Q: The target is a bacterial HicA family toxin from a type II toxin-antitoxin system.

Target sequence: MSGLGPLKYNEFLRRLAKHGVEERAKGGKGSERILIRPEHPGSNKGPQYPIKHHGSGTTLGVGTIRAALRRFGINPNDL

Starting nanobody, numbered sequentially: QVQLVESGGGLVQAGDSLRLSCAASGRTDGIVWMGWFRQAPGKERERVASILLARGRTDYADSVKGRFTISRDNAKRTLYLQMNTLKPEDTAVYYCAAYITVSLVYWGQGTQVTVSS

Computed backbone of the complex, before any changes:
């Protein structure tokens, strides 16, 4: 947990991609997304975390980042 | 911008082993997943194995679990598929794939594997 600070949404996605996490659209709402860690590329199976953003440069708070990492079983030191 | 070149295919007998290689070149720093696919005549291309490069997490099709092993050598930018206890049903063209995203995928030319009974 130490060393974890706010990140811009796009930077968080870039770091998550190394762990196999993908962004998917959620319904018809433009600000809502689903993050998923699929079993293999393109799979719909695996842990999911709903997330809101208001643009690629939106800063995510540490609480949201920690919750997403916990859902995916990702150690913050490995992000 | 990524080139993939497979090698190591050939004609072998049932029960033999074979090791496929896939050399990656070009702008490879954005690759997230690599994998092996195969396509037998008259069949659709199917996933054989995949590996998440950053963490080494692997996944296998049920038909090859316990017999095939995917691995990589980061220093050489090479993906491997060790195929043990080969069966005639494994006969196919094997393709290497590299994923930048799920929708941006680079493919190799394929290498033929033929397993005779």
């Amino acid at each position: 947990m130490s060393g974890l600070g706010p990140l811009k949404y796009n930077e968080f996605l870039r770091r998550l991609a190394k762990h196999g996490v993908e962004e998917r659209a959620k319904g018809g709402k433009g600000s809502e997304r689903i993050l998923i860690r699929p079993e293999h590329p393109g799979s719909n199976k695996g842990p999911q975390y709903p997330i809101k953003h208001h643009g690629s440069g939106t800063t995510l708070g540490v609480g949201t980042i920690r919750a997403a990492l916990r859902r995916f079983g990702i150690n913050p030191n490995d992000l | 911008q990524v080139q993939l070149v497979e090698s190591g295919g050939g004609l072998v007998q049932a029960g033999d082993s074979l090791r496929l290689s896939c050399a990656a070149s070009g702008r490879t720093d954005g690759i997230v997943w690599m994998g092996w696919f195969r396509q037998a005549p008259g069949k659709e291309r199917e996933r054989v194995a995949s590996i998440l490069l950053a963490r080494g997490r692997t996944d296998y099709a049920d038909s090859v679990k316990g017999r095939f092993t995917i691995s990589r050598d980061n220093a050489k930018r090479t993906l491997y598929l060790q195929m043990n206890t080969l069966k005639p049903e494994d006969t196919a063209v094997y393709y290497c794939a590299a994923y930048i995203t799920v929708s941006l995928v680079y493919w190799g030319q394929g290498t033929q594997v033929t397993v005779s009974s």

A: All structures and binding outcomes here are computational predictions, and none has been measured.

Q: The first trial changes the binder's Ser50 to Thr, in CDR2. What happens?

A: The variant is more likely to bind, by the model. Serine only grazes the target's His40 and Pro41, whereas threonine packs against both. Its extra methyl group probably fills a small gap beside this loop. The variant becomes the template, the best design so far, on which the next substitution is made.

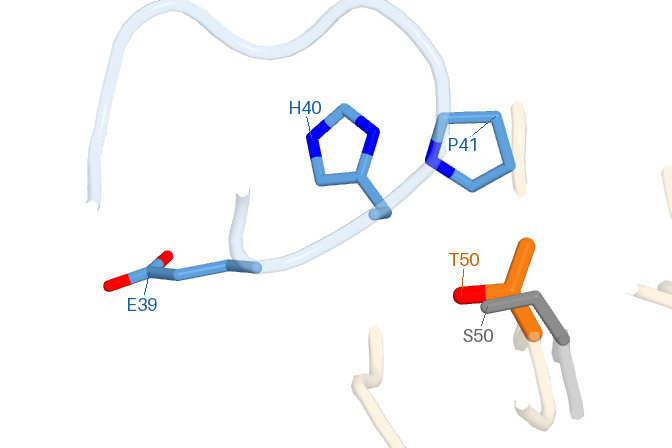
Ser50 to Thr beside Glu39, His40 and Pro41, with the old side chain gray, the new one orange and target residues blue. Here and below, any dashes link polar atoms that lie close in one sampled model; only those that persist from model to model count as bonds in the text.

Q: What about Gly30 to Ser, in the binder's CDR1?

A: It scores level with the template, which stays as it is. Neither residue keeps a steady contact with the target. The binder's Arg55 loses a hydrogen bond to the backbone of target Asp78, at no apparent cost.

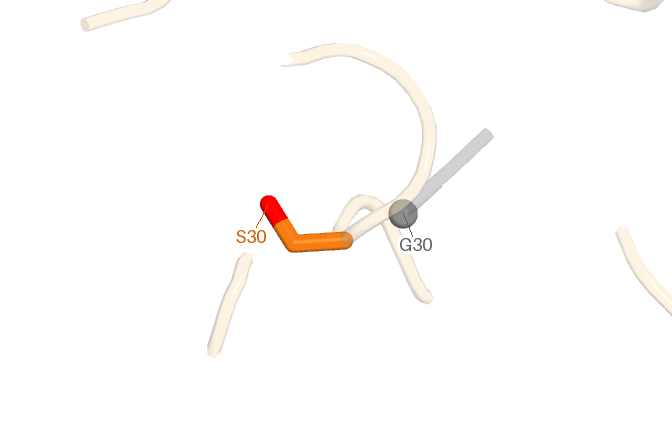
Gly30 to Ser, with no target residue near enough to draw.

Q: And Val32 to Ala, in the same loop?

A: It is about as likely to bind, by the model, so valine stays. Valine brushes the target's Ala17, and alanine brushes Ala17 and Lys18. Elsewhere, the binder's Trp33 gains packing on target Pro38, while its Arg55 and Arg57 lose or exchange hydrogen bonds, with no clear net effect.

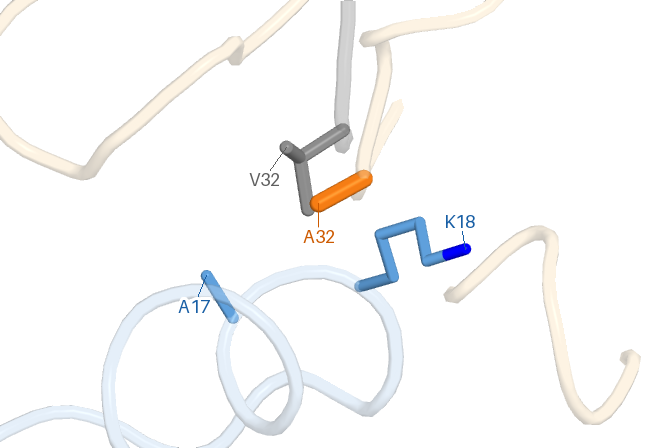
Val32 to Ala beside the target's Ala17 and Lys18.

Q: How does Val102 to Leu fare, in the binder's CDR3?

A: It scores far below the template. Valine packs against the target's Glu22, on a strand, but leucine loses that contact and only skims Leu13 and Glu23. Although both side chains are hydrophobic, the longer one may not fit where compact valine sits.

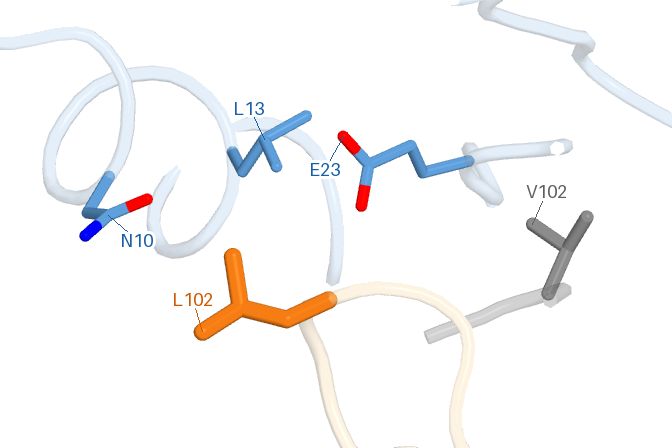
Val102 to Leu near the target's Asn10, Leu13 and Glu23, with the old binder overlaid on the new pose.

Q: What does Tyr99 to Gln do, also in CDR3?

A: The variant is far less likely to bind, by the model. Tyrosine packs on the target's Pro41, and with glutamine the binder has no reliably predicted placement. Aromatic rings stack well against proline, and a flexible amide is probably a poor replacement for that flat face.

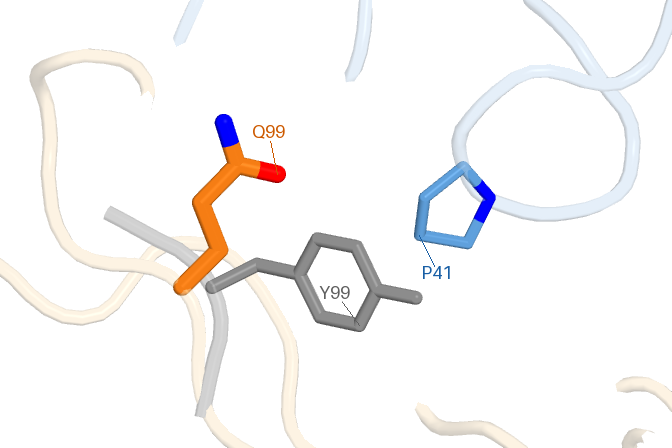
Tyr99 to Gln by the target's Pro41, overlaid on the template's pose.

Q: And Tyr99 to Trp?

A: This scores below the template. Tryptophan still packs on the target's Pro41, so the contacts don't explain the drop. Its larger ring system may fit less comfortably.

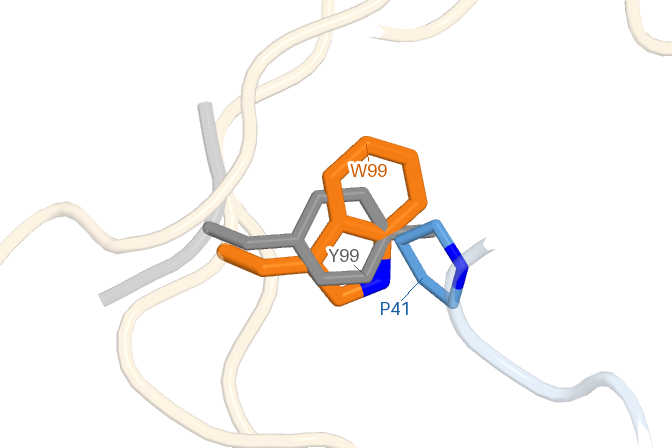
Tyr99 to Trp by the target's Pro41.

Q: What about Tyr99 to Lys?

A: Lysine scores far below tyrosine. The model cannot settle on a complex that would replace the one with tyrosine against the target's Pro41. Lysine has no ring, and proline offers nothing to pair with its charge.

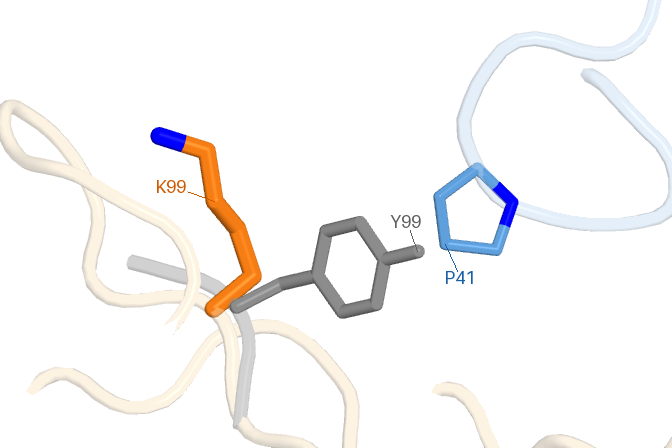
Tyr99 to Lys by the target's Pro41, overlaid on the template's pose.

Q: Back in CDR2, what comes of Asp59 to Glu?

A: The design is less likely to bind, by the model. Aspartate packs against the target's Glu39 and His40, despite sharing Glu39's negative charge. Glutamate keeps that unfavorable pairing and loses the packing, which plausibly accounts for the decline.

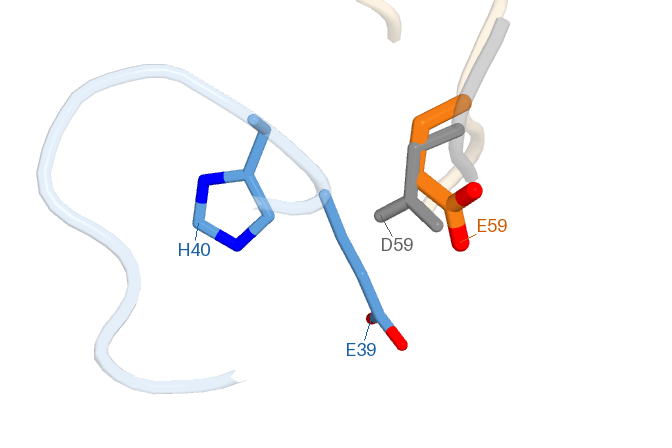
Asp59 to Glu beside the target's Glu39 and His40.

Q: How about Leu52 to Trp, in the same binder loop?

A: It scores far below the template. Leucine rests on the target's His19 and Gly20, where a helix gives way to a loop, while tryptophan yields no dependable pose. So close to the target's backbone, there may be too little room for its bulk.

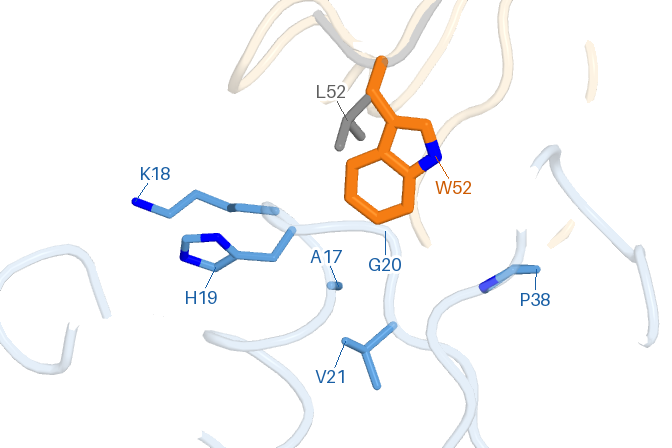
Leu52 to Trp near target residues Ala17 through Val21 and Pro38, overlaid on the template's pose.

Q: What happens with Tyr99 to Arg?

A: By the model, it is far less likely to bind. As with glutamine and lysine, the binder's placement becomes uncertain. Arginine's flat but charged tip apparently cannot stand in for an aromatic ring against the target's Pro41.

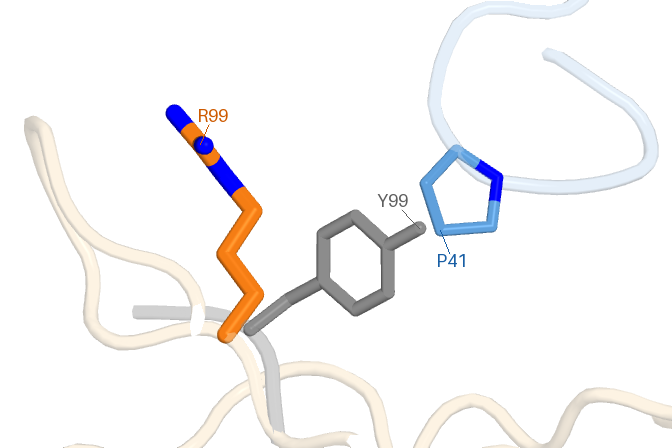
Tyr99 to Arg by the target's Pro41, overlaid on the template's pose.

Q: And Trp33 to Tyr, in the binder's CDR1?

A: The substitution scores below the template. Tryptophan spans the target's Gly20, His40 and Pro41, while tyrosine keeps Gly20 and Pro41 but loses His40. A single ring seems too small to cover the whole patch, and new packing between binder Val32 and target Ala17 does not make up for it.

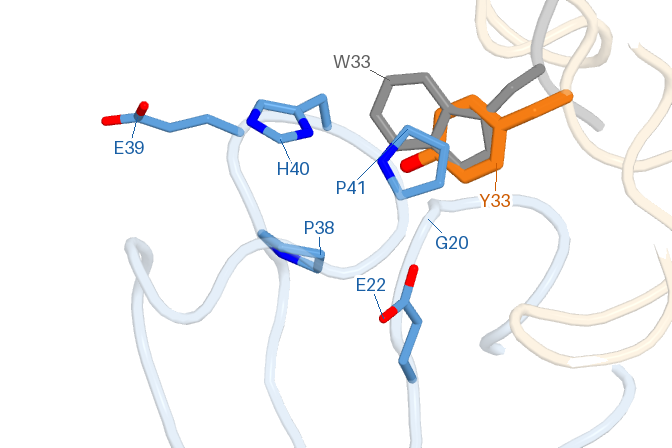
Trp33 to Tyr among the target's Gly20, Glu22 and Pro38 through Pro41.

Q: What does Thr50 to Arg do?

A: It makes the design far less likely to bind, by the model. Threonine sits against the target's His40 and Pro41, but with arginine no trustworthy complex emerges. A space that suits a small side chain probably cannot hold a long, charged one.

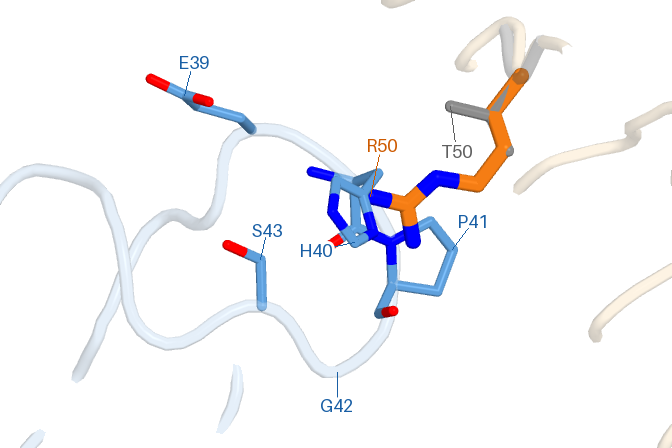
Thr50 to Arg near target residues Glu39 through Ser43, overlaid on the template's pose.

Q: How does Asp59 to Asn compare?

A: It scores about the same as the template, so aspartate stays. Asparagine preserves the packing on the target's Glu39 and His40 and removes the like-charge pairing. Taking away the charge appears insufficient by itself.

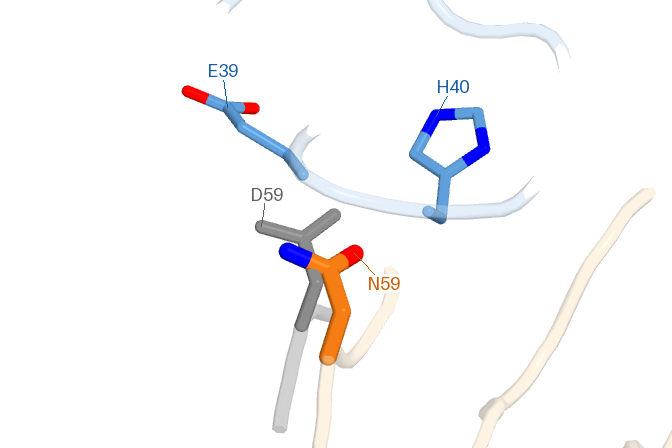
Asp59 to Asn beside the target's Glu39 and His40.

Q: What about Trp33 to Leu?

A: Leucine scores far below tryptophan. In place of a broad contact with the target's Gly20, His40 and Pro41, there is no convincing pose. Taken with the tyrosine result, this suggests the position needs a wide aromatic surface, beyond simply being hydrophobic.

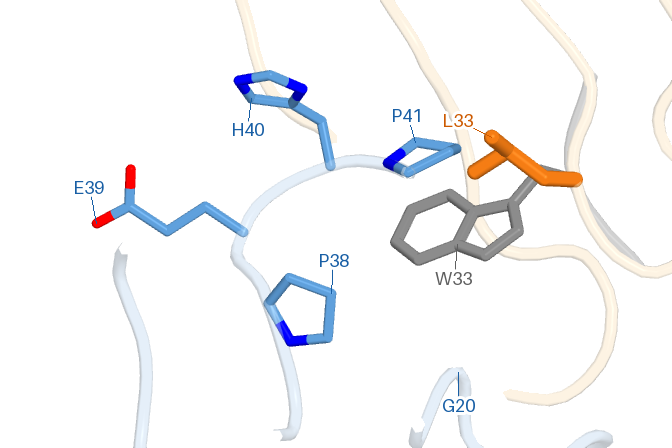
Trp33 to Leu near the target's Gly20 and Pro38 through Pro41, overlaid on the template's pose.

Q: And Leu52 to Val?

A: This variant is far less likely to bind, by the model. Its placement is too uncertain to assign contacts, but valine may be too short to reach the target's His19 and Gly20 as leucine does. With both a larger and a smaller residue faring poorly, the fit here looks specific.

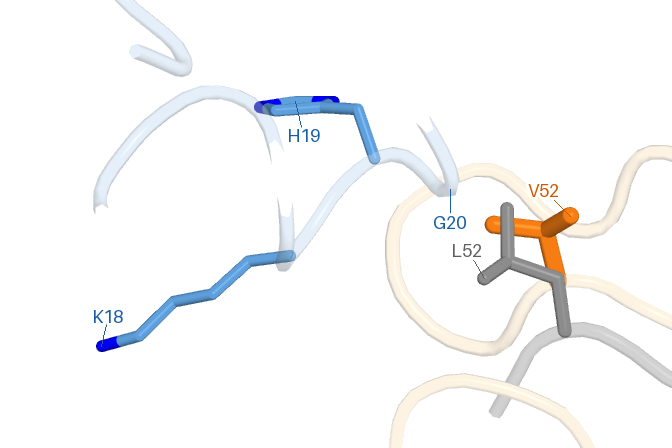
Leu52 to Val near the target's Lys18, His19 and Gly20.

Q: What comes of Asp59 to Tyr?

A: It scores above the template. Tyrosine packs on the target's Glu39 and His40 without a like charge. Since asparagine also does that and brings no gain, the broad ring is the likelier source of the benefit.

Other contacts shift too. The binder's framework Arg47 gains a hydrogen bond to the backbone of target Pro41, and its Val32 packs on target Lys18. Binder Arg55 trades hydrogen bonds with target His19 and Asp78 for one to the backbone of Gly73, while binder Arg57 loses its bond to target Pro38. The template now carries Thr50 and Tyr59.

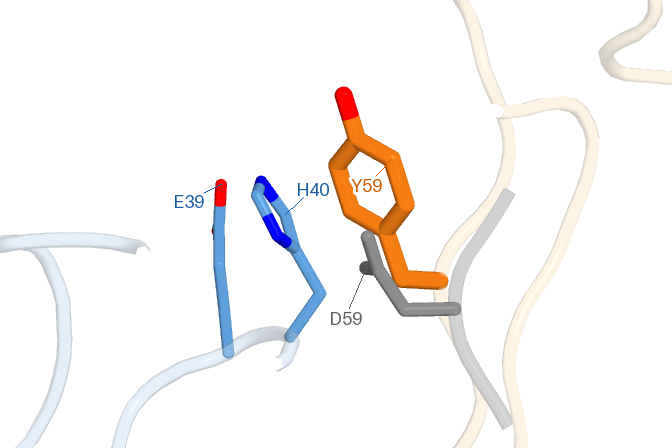
Asp59 to Tyr beside the target's Glu39 and His40.

Q: What does Arg55 to Asp do, in CDR2?

A: The design is more likely to bind, by the model. Arginine donates a hydrogen bond to the backbone of the target's Gly73, whereas aspartate forms a salt bridge with the target's Arg37. The binder's Val102 also gains packing on target Glu22. An acid probably suits this spot because it complements Arg37, which also has the binder's positive Arg57 nearby. Asp55 joins the template.

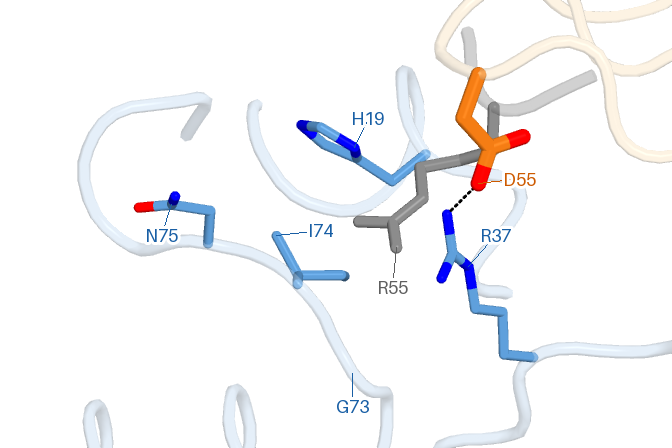
Arg55 to Asp near the target's His19, Arg37, Gly73, Ile74 and Asn75.

Q: And Tyr59 to Trp?

A: It scores on a par with the template, so tyrosine stays. Tryptophan keeps the packing on the target's Glu39 and His40 and adds a hydrogen bond to Glu39. That bond brings no clear gain, which suggests either ring supplies what matters here.

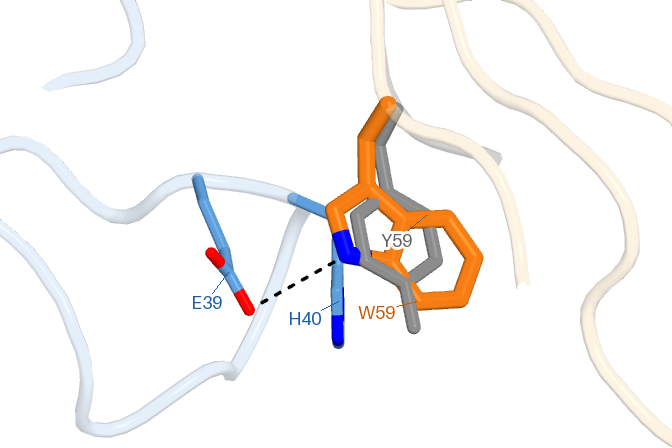
Tyr59 to Trp beside the target's Glu39 and His40.

Q: Which design is best overall?

A: The one combining Ser50 to Thr, Asp59 to Tyr and Arg55 to Asp, all in CDR2. It scores far above the starting nanobody, and its interface is predicted with confidence.

Final sequence: QVQLVESGGGLVQAGDSLRLSCAASGRTDGIVWMGWFRQAPGKERERVATILLADGRTYYADSVKGRFTISRDNAKRTLYLQMNTLKPEDTAVYYCAAYITVSLVYWGQGTQVTVSS

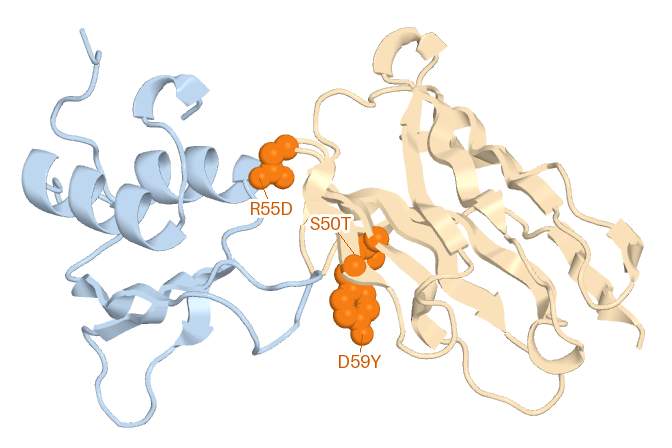
The final complex, with the target pale blue, the binder pale orange and the side chains that differ from the start as orange spheres.

Q: What does this target want from a binder?

A: The predictions favor close packing around the target's loop from Glu39 to Pro41. On the binder, that means a broad tryptophan at 33, tyrosine at 99 against target Pro41, a small threonine at 50, and tyrosine or tryptophan at 59 against target Glu39 and His40. The binder's Arg47 adds hydrogen bonds to this loop, though no trial varies it.

Around that core, they favor the binder's Leu52 against target His19, its compact Val102 against target Glu22, and aspartate at 55 to pair with target Arg37. Binder positions 30 and 32 tolerate the small changes tried.

The predictions weigh against replacing the rings at binder positions 33 and 99 with nonaromatic side chains and, less heavily, against swapping them for other rings. They also disfavor resizing Leu52, lengthening Val102, putting a long, charged residue at 50, or placing glutamate at 59 beside the target's Glu39.